The target was a ferrous iron transporter FeoA-like domain-containing protein from unclassified Candidatus Aminicenantes.

Target sequence: MISLLEAPQDKPLRIVAIQGPEGARRRLLSLGLRTGIMVELSSQAPFGGPVLVKDKEKGMCFALGRGIARRIQVDIVDGRK

Starting nanobody, numbered sequentially along the chain: QVKLEESGGGLVQAGRSLRLSCAASEHFSGLIAMGWFRQAPGKERESVAVIGILIDEKSYADSVKGRFTISRDNAKKTLYLQMNSLKPEDTAVYYCAAISQEDVGKASWGQGTQVTVSS

Predicted structure:
Amino acid sequence: MISLLEAPQDKPLRIVAIQGPEGARRRLLSLGLRTGIMVELSSQAPFGGPVLVKDKEKGMCFALGRGIARRIQVDIVDGRK
Amino acid sequence: QVKLEESGGGLVQAGRSLRLSCAASEHFSGLIAMGWFRQAPGKERESVAVIGILIDEKSYADSVKGRFTISRDNAKKTLYLQMNSLKPEDTAVYYCAAISQEDVGKASWGQGTQVTVSS
């Protein structure tokens, strides 16, 4: 597993852990960012600062600061399954 | 598509303050992020401050940290930029921008408001 901040862009990813304080984790959970979901790190960054993350199931995009993104751990999903 | 209108610019002496406002045509709940950008004559447009809408996380350009504050009022559908300790180097047209969930790769831009800081 790797940090979302270090993950390849425009590839399917699965959230496997969210680190950090309970309050920050609960905020992410309330928005549907939880372990087990599929996300994608967008290669488009029109604002330059935060990363854009797409929830593949719901189609929603989120702007996440790099500190938050670093605490989200993901696996790269591939077709070997 | 969200429409954005900036206000609050003007001519101000160095060391003074201004507050910019950006009125949005729609509630912020459909947006991914909003921000303030600026462009001085002959220079490229640069990011000044950005706020993520759902996470409410703020970031700033190094040149404005500690002097500028981005904030918003969801009920008024208004984004703010408080600019303190202004310098002549802050002279620029300031733009409000937003990224919508409906078109992630394309920002919506306001028309801009001129800020001129005299020494």

All structures and binding effects described here were computed, and none should be taken as an experimental result.

## Gly105 to Ile

The first variant changed Gly105 to Ile in the binder's CDR3, where the glycine only grazed target Gln44. The mutation was predicted to be severely damaging. No reliable bound arrangement emerged, possibly because the loop needed glycine's backbone freedom or had no room for a branched side chain. The starting nanobody remained the working design.

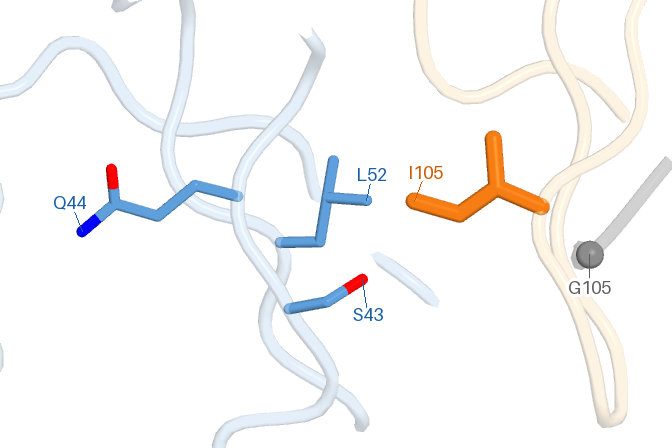
Gly105 to Ile is shown near target Ser43, Gln44 and Leu52, with the old side chain gray, the new one orange and target residues blue. Only one of the repeated predictions is pictured each time, with dashes for its possible hydrogen bonds; the discussion ignores those that don't recur across predictions.

## Ile32 to Ser

In CDR1, Ile32 to Ser replaced a side chain that rested against target Cys61, Phe62 and Ala63. This variant underperformed badly in silico and could not be placed on the target with confidence. A small hydroxyl side chain probably left this largely nonpolar stretch of strand poorly covered.

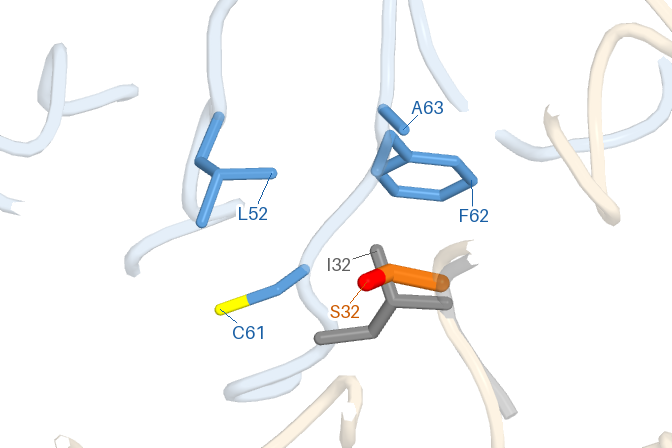
Ile32 to Ser is overlaid on the earlier pose, with target Leu52, Cys61, Phe62 and Ala63.

## Leu31 to Phe

The binder's Leu31 to Phe altered a CDR1 residue with no consistent target contact. It was predicted to be harmless but offered no gain, so it was not kept. Phenylalanine found no lasting partner either, suggesting that this position lay outside the binding surface.

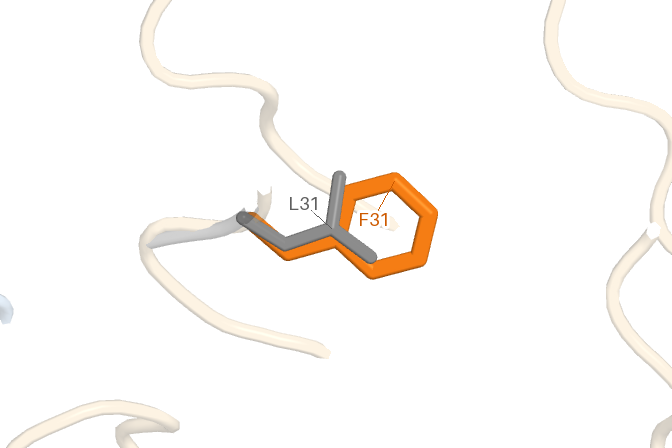
Binder Leu31 to Phe is shown, with no target residue near enough to draw.

## Gly35 to Val and Val104 to Met

This variant combined Gly35 to Val in CDR1 with Val104 to Met in CDR3. The glycine had brushed target Phe47, while Val104 leaned on target Cys61. The pair was expected to hurt considerably, and no dependable complex was modelled. Both side chains grew, so crowding was plausible at either site.

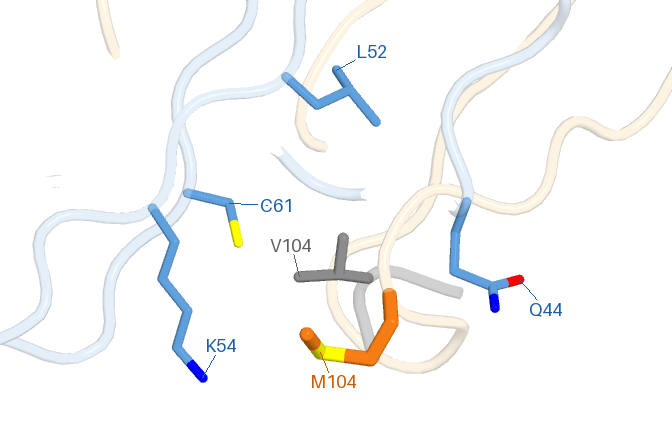
Val104 to Met is shown with target Gln44, Leu52, Lys54 and Cys61.

## Ser59 to Gly and Ala107 to Glu

Ser59 to Gly in CDR2 and Ala107 to Glu in CDR3 changed residues that lightly touched target Pro50 and Phe47, respectively. The variant was predicted to bind more weakly, and its placement was uncertain. A carboxylate beside the phenyl ring may have been unfavorable, or glycine may have loosened CDR2.

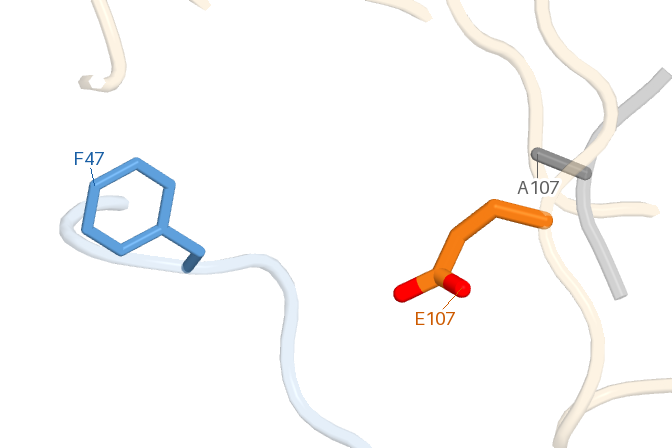
Ala107 to Glu is shown beside target Phe47.

## Ile32 to Phe and Ser59 to Ala

Ile32 to Phe, at the contact with target Cys61, Phe62 and Ala63, was paired with Ser59 to Ala, at the fringe of target Pro50. Together they were predicted to be very harmful, leaving no credible binding geometry. An aromatic ring may have been too large to fit against the strand, although a cost from losing the serine could not be excluded.

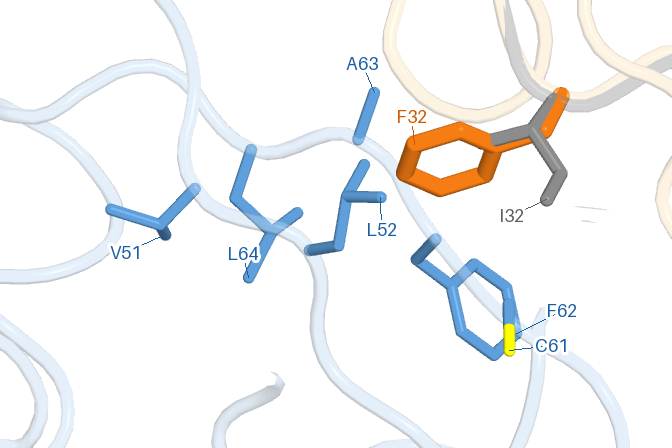
Ile32 to Phe is superimposed on the earlier pose, with target Val51, Leu52, Cys61, Phe62, Ala63 and Leu64.

## Ile32 to Met

Ile32 to Met, made alone, kept a nonpolar residue of similar volume at the position facing target Cys61, Phe62 and Ala63. The variant was predicted to bind far more weakly, and its contacts could not be assigned. Methionine is longer, unbranched and more flexible, so the site appeared to require a compact shape as well as hydrophobicity.

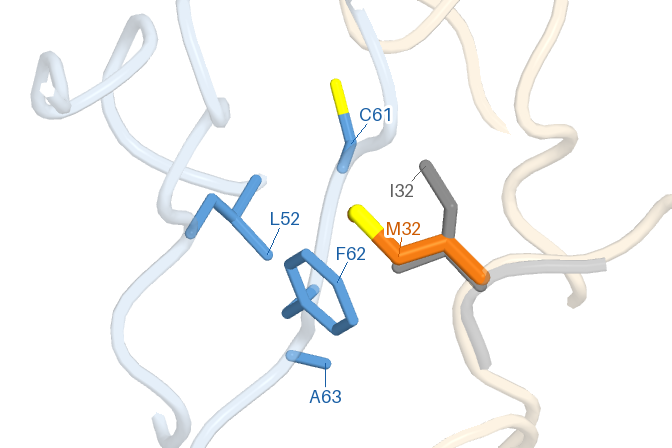
Ile32 to Met is shown with target Leu52, Cys61, Phe62 and Ala63.

## Ala97 to Trp and Gln101 to Ile

In CDR3, Ala97 to Trp accompanied Gln101 to Ile. The alanine had sat against target Phe47, and the glutamine had both touched target Cys61 and hydrogen-bonded to its backbone. The combination underperformed by a wide margin in silico, with no well-defined complex. Tryptophan may have taken the space that Phe47 needed, and an isoleucine side chain cannot form the hydrogen bond. Either could have accounted for the loss.

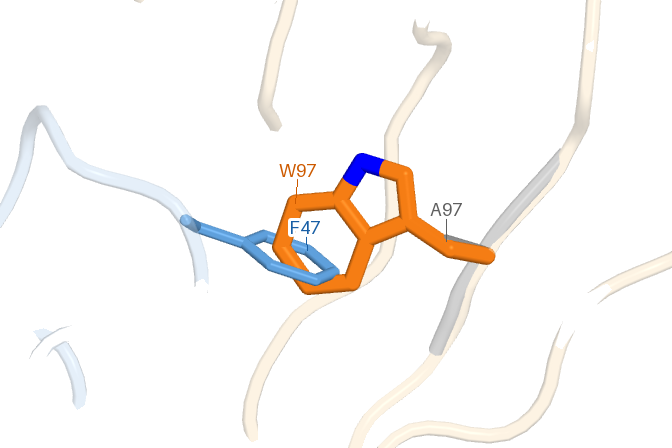
Ala97 to Trp is laid onto the earlier pose, next to target Phe47.

## Val50 to Ala and Ile55 to Glu

Val50 to Ala and Ile55 to Glu both fell in CDR2. The valine had contacted target Phe47 and Pro50, and the isoleucine target Leu31 and Leu64. These mutations were expected to hurt binding, and the modelled orientation was unreliable. Trimming one nonpolar contact and putting a charge into another were both plausible causes.

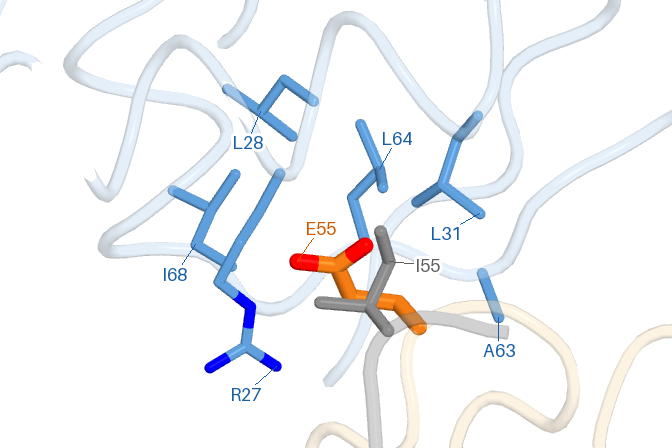
Ile55 to Glu is shown among target Arg27, Leu28, Leu31, Ala63, Leu64 and Ile68.

## Ile32 to Val

Ile32 to Val removed one carbon from the side chain lying against target Cys61, Phe62 and Ala63. The mutation was predicted to be advantageous, and this variant replaced the starting nanobody as the working design. Valine kept the same partners. Unlike serine, phenylalanine and methionine, it shares isoleucine's branching at the beta carbon, and its shorter reach may have let CDR1 settle more comfortably against the strand.

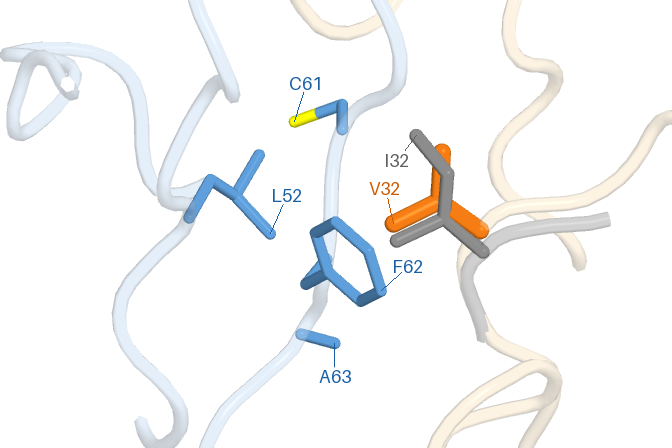
Ile32 to Val is shown with target Leu52, Cys61, Phe62 and Ala63.

## Leu54 to Arg

Leu54 to Arg changed a CDR2 residue that, in the working design, lay against target Met60 and Phe62. The variant was predicted to bind more tightly, and Arg54 was carried forward with Val32. Arginine retained both neighbors, while binder Ile55 lost its contact with target Phe62. Its hydrocarbon stem may have preserved the packing while its charged tip stayed solvated, but no new salt bridge or hydrogen bond explained the gain.

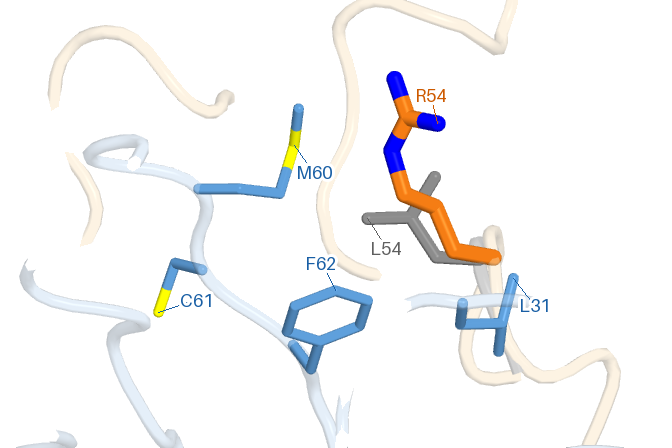
Leu54 to Arg is shown with target Leu31, Met60, Cys61 and Phe62.

## Leu31 to Ile and Glu102 to Arg

The binder's Leu31 to Ile in CDR1 was joined by Glu102 to Arg in CDR3. Neither original residue had a persistent target contact. The pair outperformed the working design in silico, and both mutations were adopted. The new residues also lacked stable partners, so contacts did not explain the result. A shift in loop shape or overall charge was possible, and neither mutation could be credited alone.

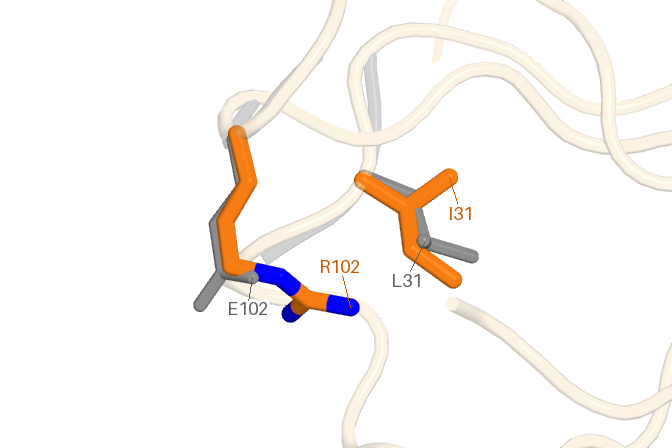
Binder Leu31 to Ile and Glu102 to Arg are shown, with no target residue close enough to include.

## Ile99 to Tyr and Lys106 to Ile

Ile99 to Tyr and Lys106 to Ile were made together in CDR3. Ile99 had nestled against target Pro46, Phe47 and Leu52, whereas the lysine only skimmed Pro46. The change was predicted to be highly damaging and gave no trustworthy bound structure. Tyrosine may have overfilled the nonpolar site, though replacing the lysine could also have disturbed the loop.

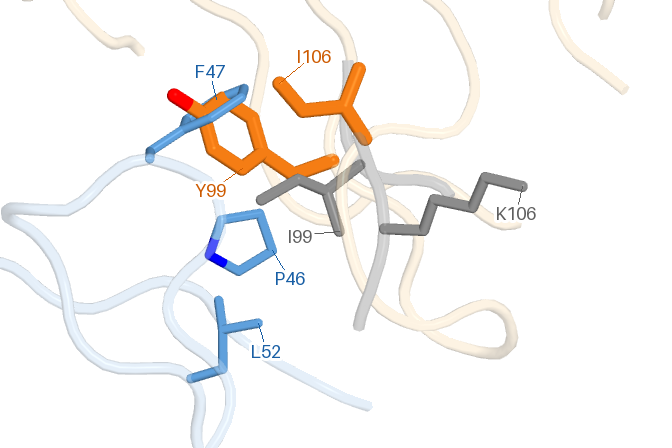
Ile99 to Tyr and Lys106 to Ile are overlaid on the earlier pose, with target Pro46, Phe47 and Leu52.

## Ala98 to Phe

Ala98 to Phe enlarged a CDR3 residue in marginal contact with target Phe47. It was expected to hurt binding greatly. With no convincing placement of the binder, there was no evidence of aromatic stacking. The ring more likely disrupted the base of CDR3, between binder Ala97 and Ile99, which both supported Phe47.

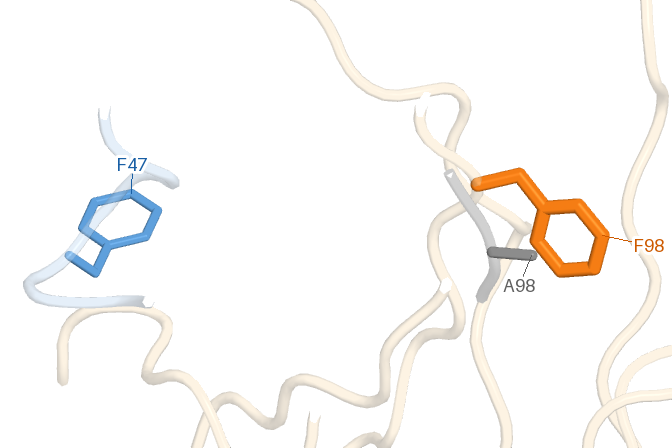
Ala98 to Phe is shown near target Phe47.

## Arg54 to Ile and Ile99 to Glu

Arg54 to Ile altered the contact with target Met60 and Phe62, and Ile99 to Glu the contact with target Pro46, Phe47 and Leu52. This variant was predicted to bind much more weakly, and its interface could not be defined. Burying a carboxylate among nonpolar residues was a likely penalty, but giving up the previously favorable arginine may also have contributed.

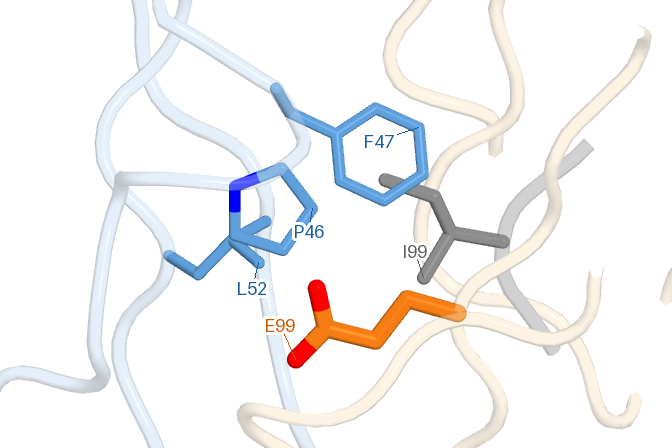
Ile99 to Glu is shown with target Pro46, Phe47 and Leu52.

## Gly35 to Ser

Gly35 to Ser added a small polar side chain where CDR1 had only just reached target Phe47. The mutation was predicted to be strongly harmful and was dropped. Serine did press against Phe47. Binder Val50 also gained contact with target Pro50, and binder Ile55 exchanged target Ile68 for Phe62. Added contact therefore did not mean a better fit. As the earlier valine variant also suggested, glycine may have been valuable for the room it left for the ring.

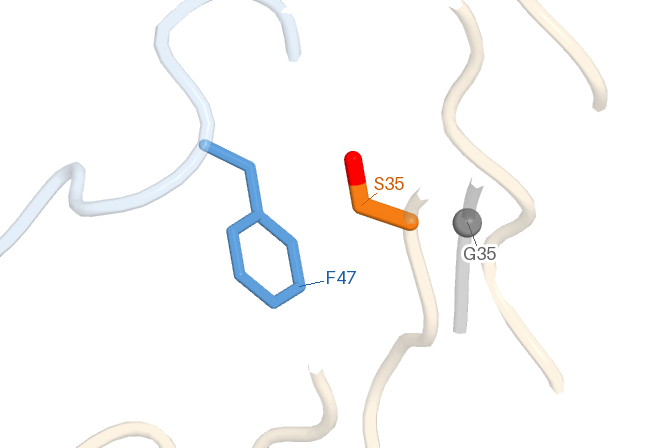
Gly35 to Ser is shown beside target Phe47.

## Glu57 to Pro and Val104 to Ser

Glu57 to Pro in CDR2 came with Val104 to Ser in CDR3. The glutamate had hydrogen-bonded to the backbone of target Gly65 and touched Ile68, while the valine rested on target Cys61. The variant underperformed severely in silico and was not retained.

Proline lay against target Leu64 and Gly65 without the hydrogen bond, and serine left Cys61 for a faint contact with target Lys54. Elsewhere, binder Val50 gained target Pro50, binder Ile55 moved from target Ile68 to Leu64, and binder Ile99 lost target Pro46. The new packing apparently did not make up for the lost interactions, but the effects of the two mutations could not be separated.

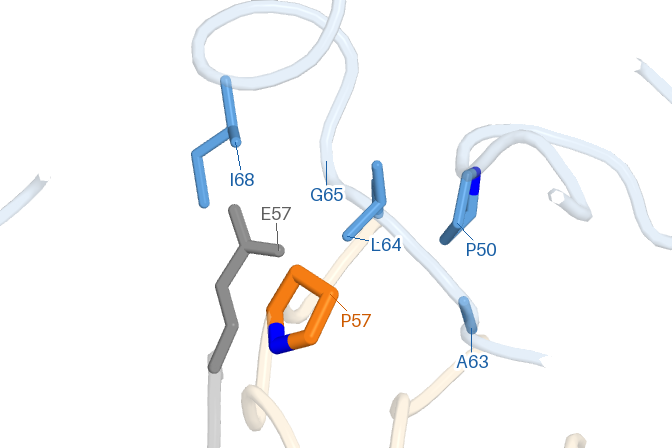
Glu57 to Pro is shown with target Pro50, Ala63, Leu64, Gly65 and Ile68.

## The final design and the target's preferences

The best design carried Leu31 to Ile, Ile32 to Val, Leu54 to Arg and Glu102 to Arg. It far outperformed the starting nanobody in silico, and its interface was modelled with confidence.

Final sequence: QVKLEESGGGLVQAGRSLRLSCAASEHFSGIVAMGWFRQAPGKERESVAVIGIRIDEKSYADSVKGRFTISRDNAKKTLYLQMNSLKPEDTAVYYCAAISQRDVGKASWGQGTQVTVSS

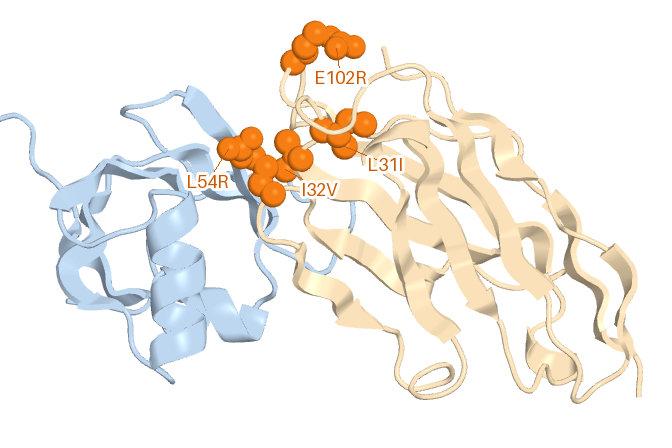
The whole final complex is shown with the target pale blue, the binder pale orange and the side chains that differ from the start as orange spheres.

The predictions favored a nonpolar cradle for target Phe47, formed by binder Ala33, Phe37, Val50, Ala97, Ile99 and Ala107, with Ile99 also reaching target Pro46 and Leu52. They favored keeping the neighboring binder residues Gly35 and Ala98 small, since enlarging either alone was very costly.

Along the target strand from Met60 to Ala63, the preferred binder residues were a compact, beta-branched hydrophobe at position 32, with valine the best tried, and arginine over leucine at 54. Binder Val104 covered target Cys61, and binder Ile55 met the target's helical Leu31 and Ile68. Hydrogen bonds linked binder Gln101 and Glu57 to the target backbone at Cys61 and Gly65, respectively, and the backbone of binder Ile55 and Asp56 to target Arg27. These interactions appeared worth preserving, although none was tested in isolation.

The predictions argued against added bulk around target Phe47 and against polar or long side chains at binder position 32. With less certainty, because the evidence came from paired mutations, they also discouraged an aromatic ring at 32 or 99 and a negative charge at the binder's nonpolar positions 55, 99 and 107.